Editing a minibinder against very short patch repair endonuclease

The binder starts out covering a largely helical surface of bacterial very short patch repair endonuclease, where hydrophobic side chains lie among charged ones. It is a 63-residue minibinder with two helices.

Target sequence: MTDILSQAERSVLMSKVKSTNTKPERILRSGLHRLGFRYRLNYKALPGKPDLVFPKYKAVIFVHGCYWHRHVGCKHASTPNTNVDFWNLKFSENINRDKFVESELMKMGWRFLIVWECELKKKKIETIINAVLWLDSNVVSLTDAESIIKEINV

Starting binder sequence: DEEEREIIRELLKKSREQIAEAEREAEERVKRGADPREQKRVVNEVKRSRRRTILRVLRRLSQ

The two are predicted to dock like this:
Amino acid sequence: MTDILSQAERSVLMSKVKSTNTKPERILRSGLHRLGFRYRLNYKALPGKPDLVFPKYKAVIFVHGCYWHRHVGCKHASTPNTNVDFWNLKFSENINRDKFVESELMKMGWRFLIVWECELKKKKIETIINAVLWLDSNVVSLTDAESIIKEINV
Amino acid sequence: DEEEREIIRELLKKSREQIAEAEREAEERVKRGADPREQKRVVNEVKRSRRRTILRVLRRLSQ
Repeated sequence: MTDILSQAERSVLMSKVKSTNTKPERILRSGLHRLGFRYRLNYKALPGKPDLVFPKYKAVIFVHGCYWHRHVGCKHASTPNTNVDFWNLKFSENINRDKFVESELMKMGWRFLIVWECELKKKKIETIINAVLWLDSNVVSLTDAESIIKEINV
Repeated sequence: DEEEREIIRELLKKSREQIAEAEREAEERVKRGADPREQKRVVNEVKRSRRRTILRVLRRLSQ
């Protein structure tokens, strides 16, 4: 055994690293776009390079992997039992970077939302709607909404 | 269709929850001495905001 990660540890690390094509991110982008919420991918440099930028709302959304960003209470945010110092340092670096990014965005007047990958997988529609309501802080008439539901259900 | 119906159901459900929460918060603030007229205005803005979002989404889905 060497000071370099074992084969098993390397395999675990590589399985936790996101591919370049993150399906949860694509799901959220597509859902929001379908509902009329236009995002930008190549917006000016912002702290943390947010996954979705909504200049109209001065808002950004991060799609966080549960393991790397330490989603509290989530089964996907397990803690390895081996090479503990390596993993604790790695997780601490990510947490501190997330906190720094959030602070810098707030200083610039941007709102941010964290969307977890597990939420998109388990509760796709609910997660998209939560983002919509967070982005668009508007007034609602329950009477009008009920009328519209009746029309759709008939 | 089916997914659109689920989107609308969830949107209405969450909108009602947020309005109810705003009403509860306003009641608590009035109990603590906040101006009832100001709190009613705040709740009405939340209601108006959710109506706009619902109508916007419905217009988009009807496209």

The binder's first helix runs along target Ile125, Glu126, Ile129 and Leu133, with salt bridges to target Arg34 and Lys124 near its start. Its second helix meets target Leu35, Leu133 and Asp136. All structures and binding outcomes here are computer predictions, not measurements. Each trial edits the reference, meaning the best binder so far.

True or false: changing arginine 51 to lysine, arginine 52 to asparagine and leucine 61 to tyrosine weakens binding. True; predicted binding falls sharply. In the reference's second helix, Arg51 has no lasting contact, Arg52 grazes target Asp136 and Asn138, and Leu61 rests against target Leu35. The variant cannot be placed reliably on the target, so contacts cannot identify the responsible edit. The reference stays.

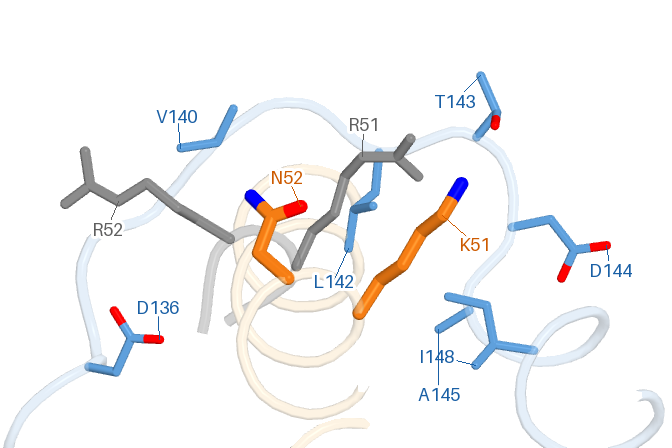
Arginine 51 to lysine and arginine 52 to asparagine near target Asp136, Val140 and Leu142, with old side chains gray, new ones orange and target residues blue. Here and below, any dashes link polar atoms that lie close in one sampled model; the description keeps to bonds found in a majority of the models.

Would changing leucine 12 to proline keep, gain or lose binding? It is predicted to lose a great deal, and no dependable pose emerges. Binder Leu12 has no steady partner on the target, but it sits within the first helix. Proline lacks the backbone hydrogen a helix needs, so it probably distorts the support for neighbouring Leu11 and Lys14.

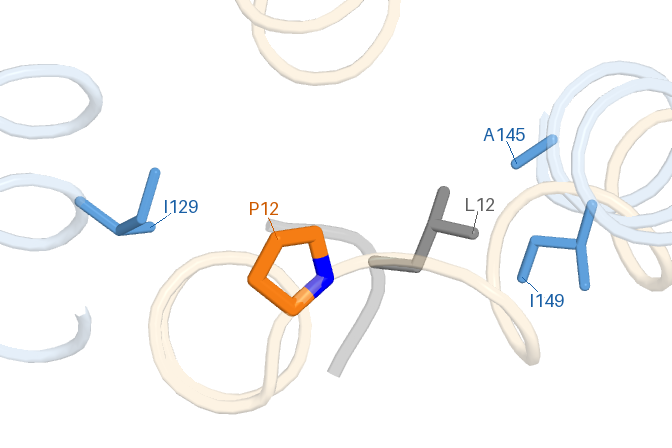
Leucine 12 to proline, overlaid on the reference pose, with target Ile129, Ala145 and Ile149.

What would you expect from serine 49 to alanine together with arginine 51 to glutamine? Expect roughly unchanged binding. Binder Ala49, like the serine, only brushes target Asp136, Ser137 and Asn138. The pose shifts and binder Gln51 meets target Ile148, but this new contact brings no net benefit, and neither edit is kept.

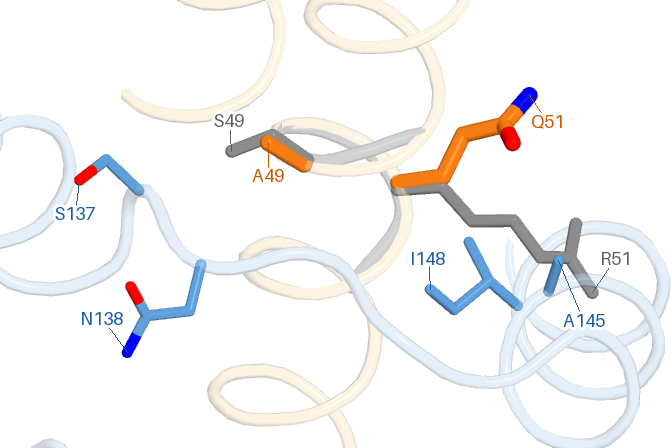
Serine 49 to alanine and arginine 51 to glutamine, shown in the new pose near target Ser137, Asn138 and Ile148.

Suppose we change lysine 14 to isoleucine, arginine 50 to tyrosine and arginine 60 to alanine. What happens? Predicted binding stays put. Binder Ile14 still lies against target Glu126, Ile129 and Leu133, without the lysine's salt bridge to Glu126. Binder Tyr50 keeps target Leu133, while the short Ala60 keeps target Leu35 but loses Gly36. Gains and losses may be cancelling, and the starting design remains the reference.

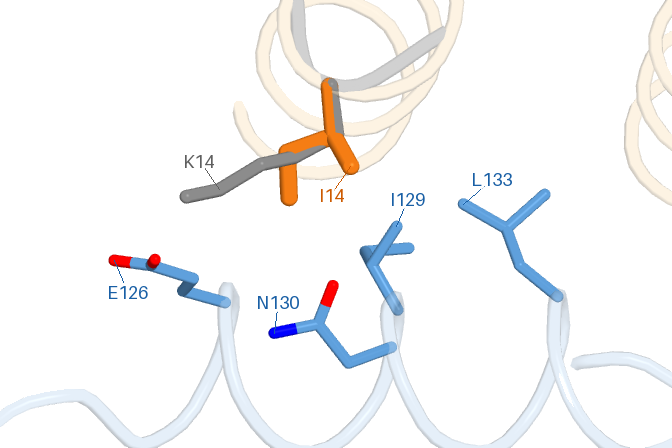
Lysine 14 to isoleucine, shown in the new pose beside target Glu126, Ile129 and Leu133.

True or false: a variant with arginine 51 to tyrosine, arginine 52 to glutamine and arginine 60 to leucine binds less tightly. True, and the predicted loss is large. Binder Arg60 had rested on target Leu35 and Gly36, and the variant has no trustworthy pose to compare. Positions 51 and 60 have each tolerated another replacement, whereas both variants lacking Arg52 have fared badly. That casts suspicion on the Arg52 edit without isolating it.

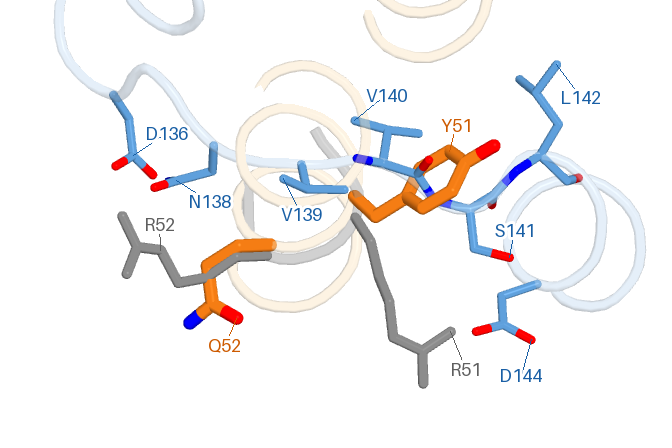
Arginine 51 to tyrosine and arginine 52 to glutamine, overlaid on the reference pose near target Asp136, Asn138 and Val139.

Is binding likely to hold, rise or fall with isoleucine 8 to glycine, arginine 50 to glutamate and leucine 55 to alanine? It is predicted to fall steeply, again without a credible pose. Of these binder residues, only Arg50 had a steady contact, with target Leu133. Glutamate there might be repelled by nearby target Asp136. Alternatively, glycine may loosen the first helix, or losing two large hydrophobic side chains may weaken the fold.

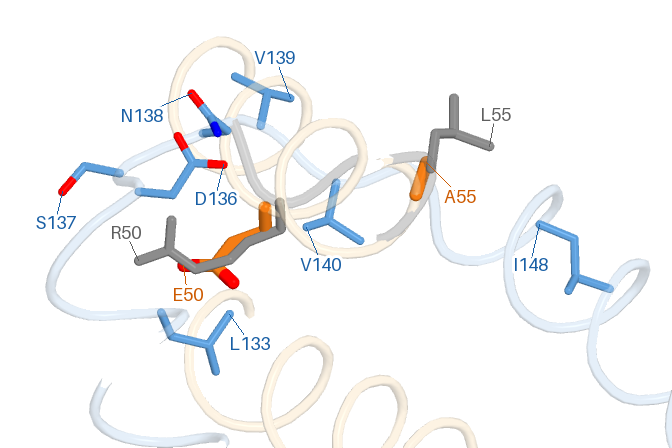
Arginine 50 to glutamate and leucine 55 to alanine, overlaid on the reference pose near target Leu133, Asp136 and Ser137.

What should we expect from lysine 14 to isoleucine with glutamate 38 to phenylalanine? Expect stronger binding. Binder Ile14 again gives up the salt bridge while covering target Glu126, Ile129 and Leu133. Binder Glu38 had no stable contact, but Phe38 lies against target Glu146, Ile149 and Lys150, where a ring can cover both the isoleucine and the carbon stems of the charged residues. Binder Val42 also reaches target Ile149, and binder Ser49 gains a hydrogen bond to target Ser137. The interface thus extends along the target's last helix, although neither edit is tested alone. This variant becomes the reference.

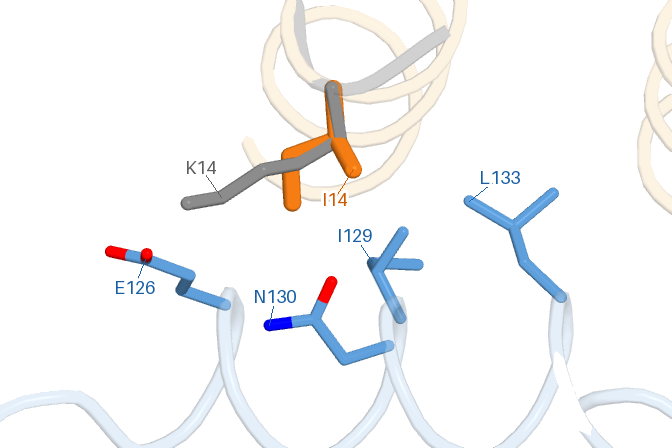
Lysine 14 to isoleucine, shown in the new pose with target Glu126, Ile129, Asn130 and Leu133.

Say we change glutamate 10 to valine. How does binding respond? Predicted binding increases. Binder Glu10 touched target Ile125 but placed its negative charge close to target Glu126. Valine removes that pairing and fits against target Ile125, Glu126 and Ile129. Less repulsion and better hydrophobic contact plausibly outweigh the loss of binder Ile7's contact with target Leu35. Val10 is carried forward.

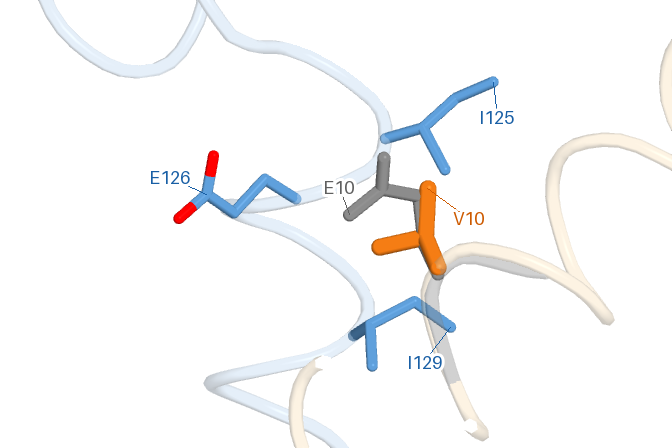
Glutamate 10 to valine beside target Ile125, Glu126 and Ile129.

True or false: glutamate 3 to lysine, arginine 41 to alanine and valine 42 to isoleucine together weaken binding. True, according to the prediction. Binder Glu3 formed salt bridges with target Arg34 and Lys124, whereas Lys3 puts a positive charge beside Lys124. Binder Ala41 loses target Ile149, and Ile42 holds none of the valine's contacts with target Leu142, Ala145, Glu146 and Ile149. Both ends of the interface suffer, so no single edit can be blamed.

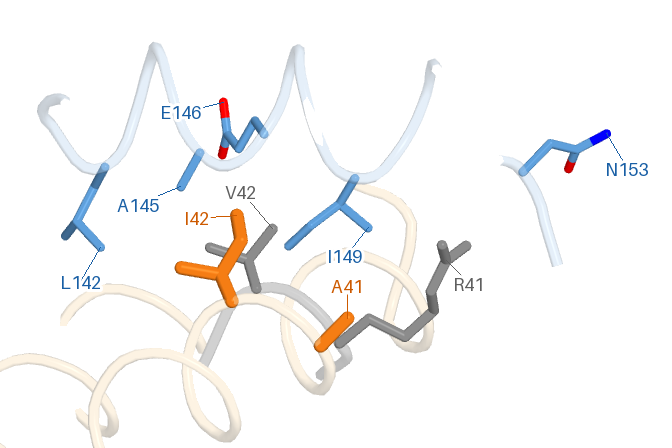
Valine 42 to isoleucine and arginine 41 to alanine near target Leu142, Ala145, Glu146 and Ile149.

Will serine 15 to arginine with arginine 52 to valine preserve, improve or reduce binding? The prediction is a severe reduction, with no reliable placement of the binder. Binder Ser15 only skimmed target Leu133, and a bulky, charged arginine may not fit there. The variant also lacks Arg52, whose light contact with target Asp136 and Asn138 does little to explain such a loss.

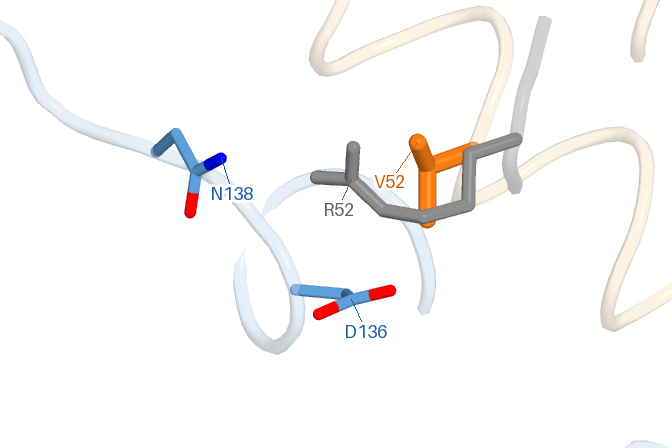
Arginine 52 to valine near target Asp136 and Asn138.

What would you expect from valine 10 to aspartate? Expect weaker binding. Where binder Val10 covered target Ile125, Glu126 and Ile129, Asp10 reaches only Ile125. Both acidic residues tried here do worse than valine, suggesting that this hydrophobic spot beside a target glutamate prefers an uncharged, nonpolar partner.

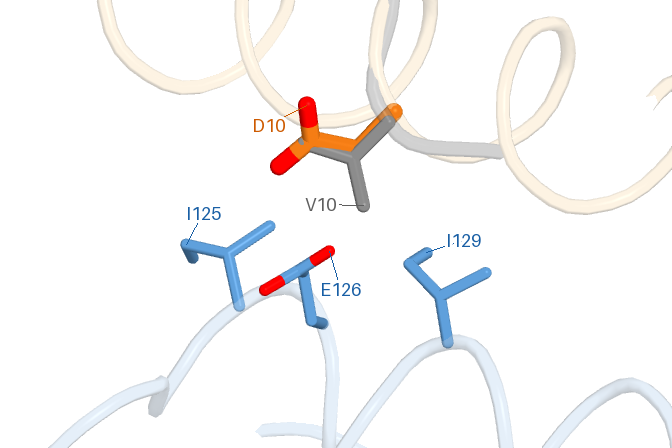
Valine 10 to aspartate beside target Ile125, Glu126 and Ile129.

Suppose we introduce glutamine 39 to lysine, valine 42 to leucine and serine 49 to lysine. What follows? Predicted binding decreases. Binder Lys39 loses the glutamine's hydrogen bond to target Glu146, and Lys49 loses the serine's to target Ser137. Binder Leu42 retains only target Ala145. Both larger residues tried at position 42 make poorer contact than valine, hinting at a tight space, though each comes with other edits.

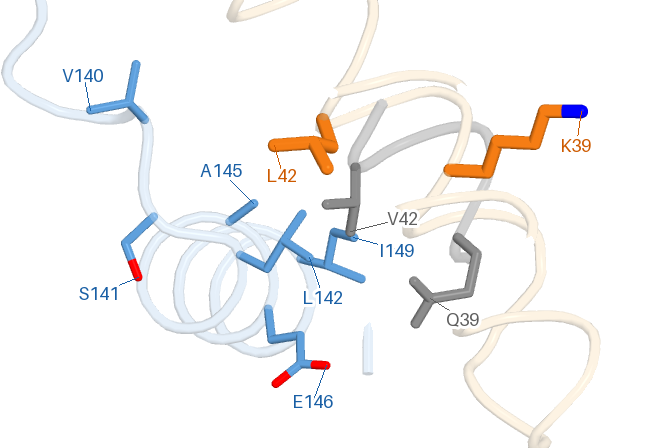
Valine 42 to leucine and glutamine 39 to lysine near target Leu142, Ala145, Glu146 and Ile149.

True or false: isoleucine 14 to histidine with valine 46 to histidine loosens binding. True; the modelled binding is far weaker. Binder His14 keeps target Glu126 but leaves Ile129 and Leu133. Binder His46 abandons the valine's partner, target Val139, and only grazes Leu142. The pose shifts too. Polar rings appear to be poor substitutes at one or both of these hydrophobic sites.

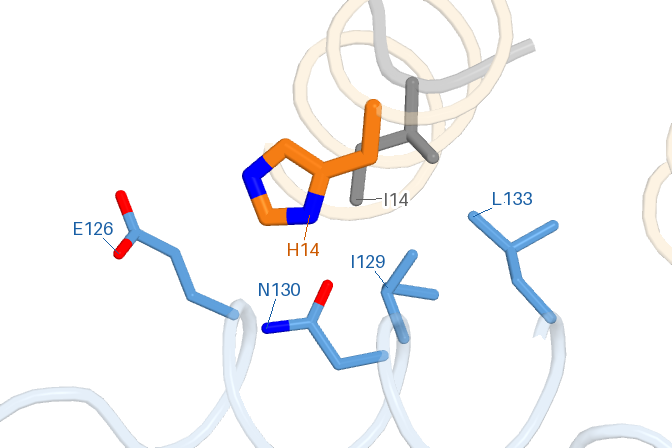
Isoleucine 14 to histidine with target Glu126, Ile129, Asn130 and Leu133.

Do isoleucine 8 to lysine, leucine 12 to tyrosine and glutamate 45 to leucine maintain, add to or cost binding? They are predicted to add to it. Binder positions 8 and 12 have no steady target contact before or after. Binder Glu45 met only target Ala145, but Leu45 nestles among target Val139, Ala145, Ile148 and Ile149. Filling this hydrophobic patch is the likeliest explanation, though the leucine is not tested alone. Binder Glu4 loses its salt bridge to target Arg34, yet all three edits enter the reference.

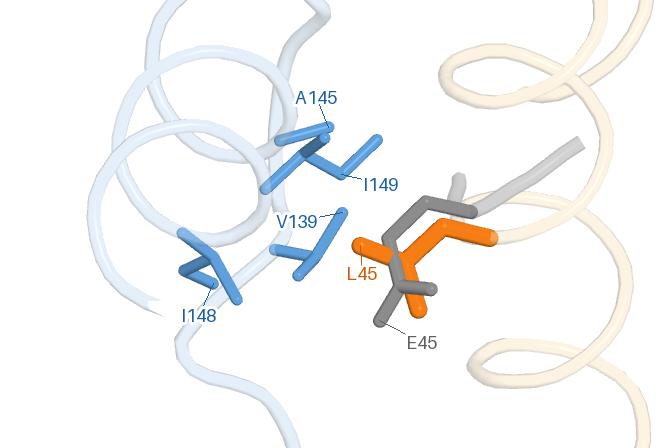
Glutamate 45 to leucine among target Val139, Ala145, Ile148 and Ile149.

What would you expect from valine 10 to glutamate, isoleucine 14 to lysine and leucine 45 to glutamate? Expect weaker binding with these starting residues restored. Binder Glu10 again sits near the like charge of target Glu126. Binder Lys14 regains its salt bridge to Glu126 but loses target Asn130 and Leu133, and Glu45 scarcely reaches the patch the leucine filled. One salt bridge apparently cannot make up for the repulsion and lost hydrophobic contact.

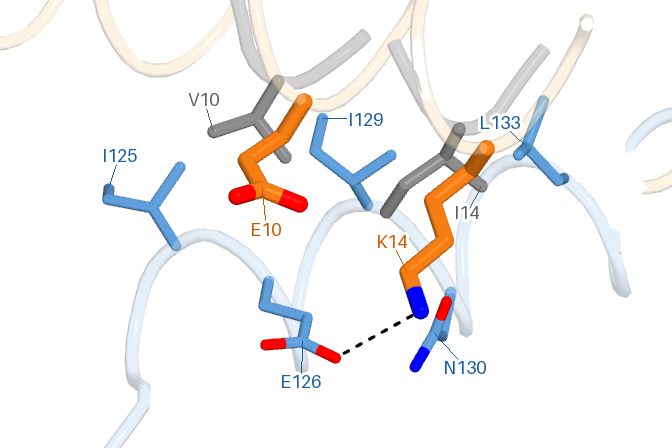
Isoleucine 14 to lysine and valine 10 to glutamate beside target Ile125, Glu126, Ile129 and Leu133.

Say we change serine 15 to valine and valine 46 to leucine. What happens? Predicted binding is essentially the same. Binder Val15 makes firmer contact with target Leu133 than the serine did, and Leu46 keeps target Val139, but binder Gln39 loses its hydrogen bond to target Glu146. Both sites accept these nonpolar side chains without a clear gain, so the reference stands.

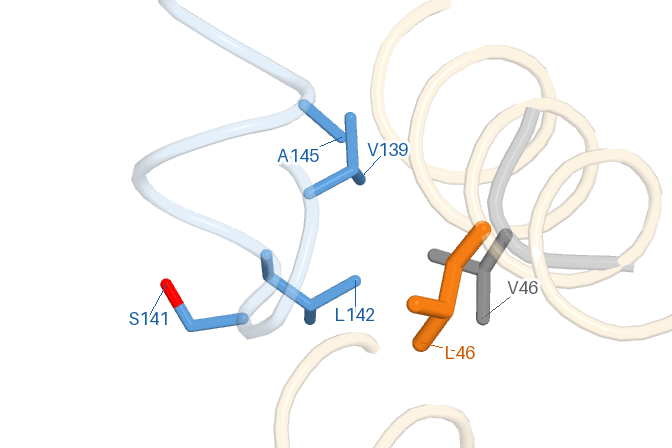
Valine 46 to leucine near target Val139, Ser141, Leu142 and Ala145.

The best design overall carries Lys8, Val10, Tyr12, Ile14, Phe38 and Leu45. It is predicted to bind far better than the starting design, with a confidently modelled interface.

Final binder sequence: DEEEREIKRVLYKISREQIAEAEREAEERVKRGADPRFQKRVVNLVKRSRRRTILRVLRRLSQ

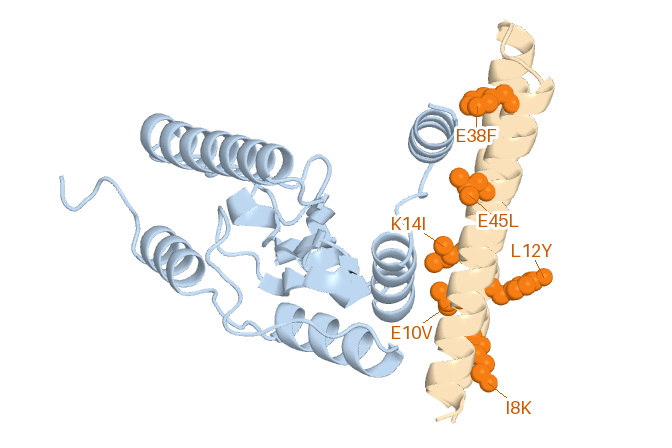
The final complex, with the target pale blue, the binder pale orange and side chains that differ from the start as orange spheres.

The predictions favor nonpolar coverage of two target patches. Binder Val10, Leu11 and Ile14 cover the one formed by target Ile125, Ile129 and Leu133. The other, around target Val139, Leu142, Ala145, Ile148 and Ile149, takes an aromatic ring at binder position 38, a compact valine at 42, leucine at 45, and valine or leucine at 46.

Around these patches, the favored design keeps polar partners: binder Asp1 and Glu3 for target Arg34, with Glu3 also serving Lys124; binder Arg29 and Gln39 for target Glu146; binder Ser49 for target Ser137; and binder Arg52, Thr53 and Arg56 for target Asp136.

The predictions argue most directly against an acid at binder position 10 and proline at 12. Evidence from combined edits also discourages a positive charge at 3, histidine at 14 or 46, a larger residue at 42, glutamate at 45 and replacing Arg52.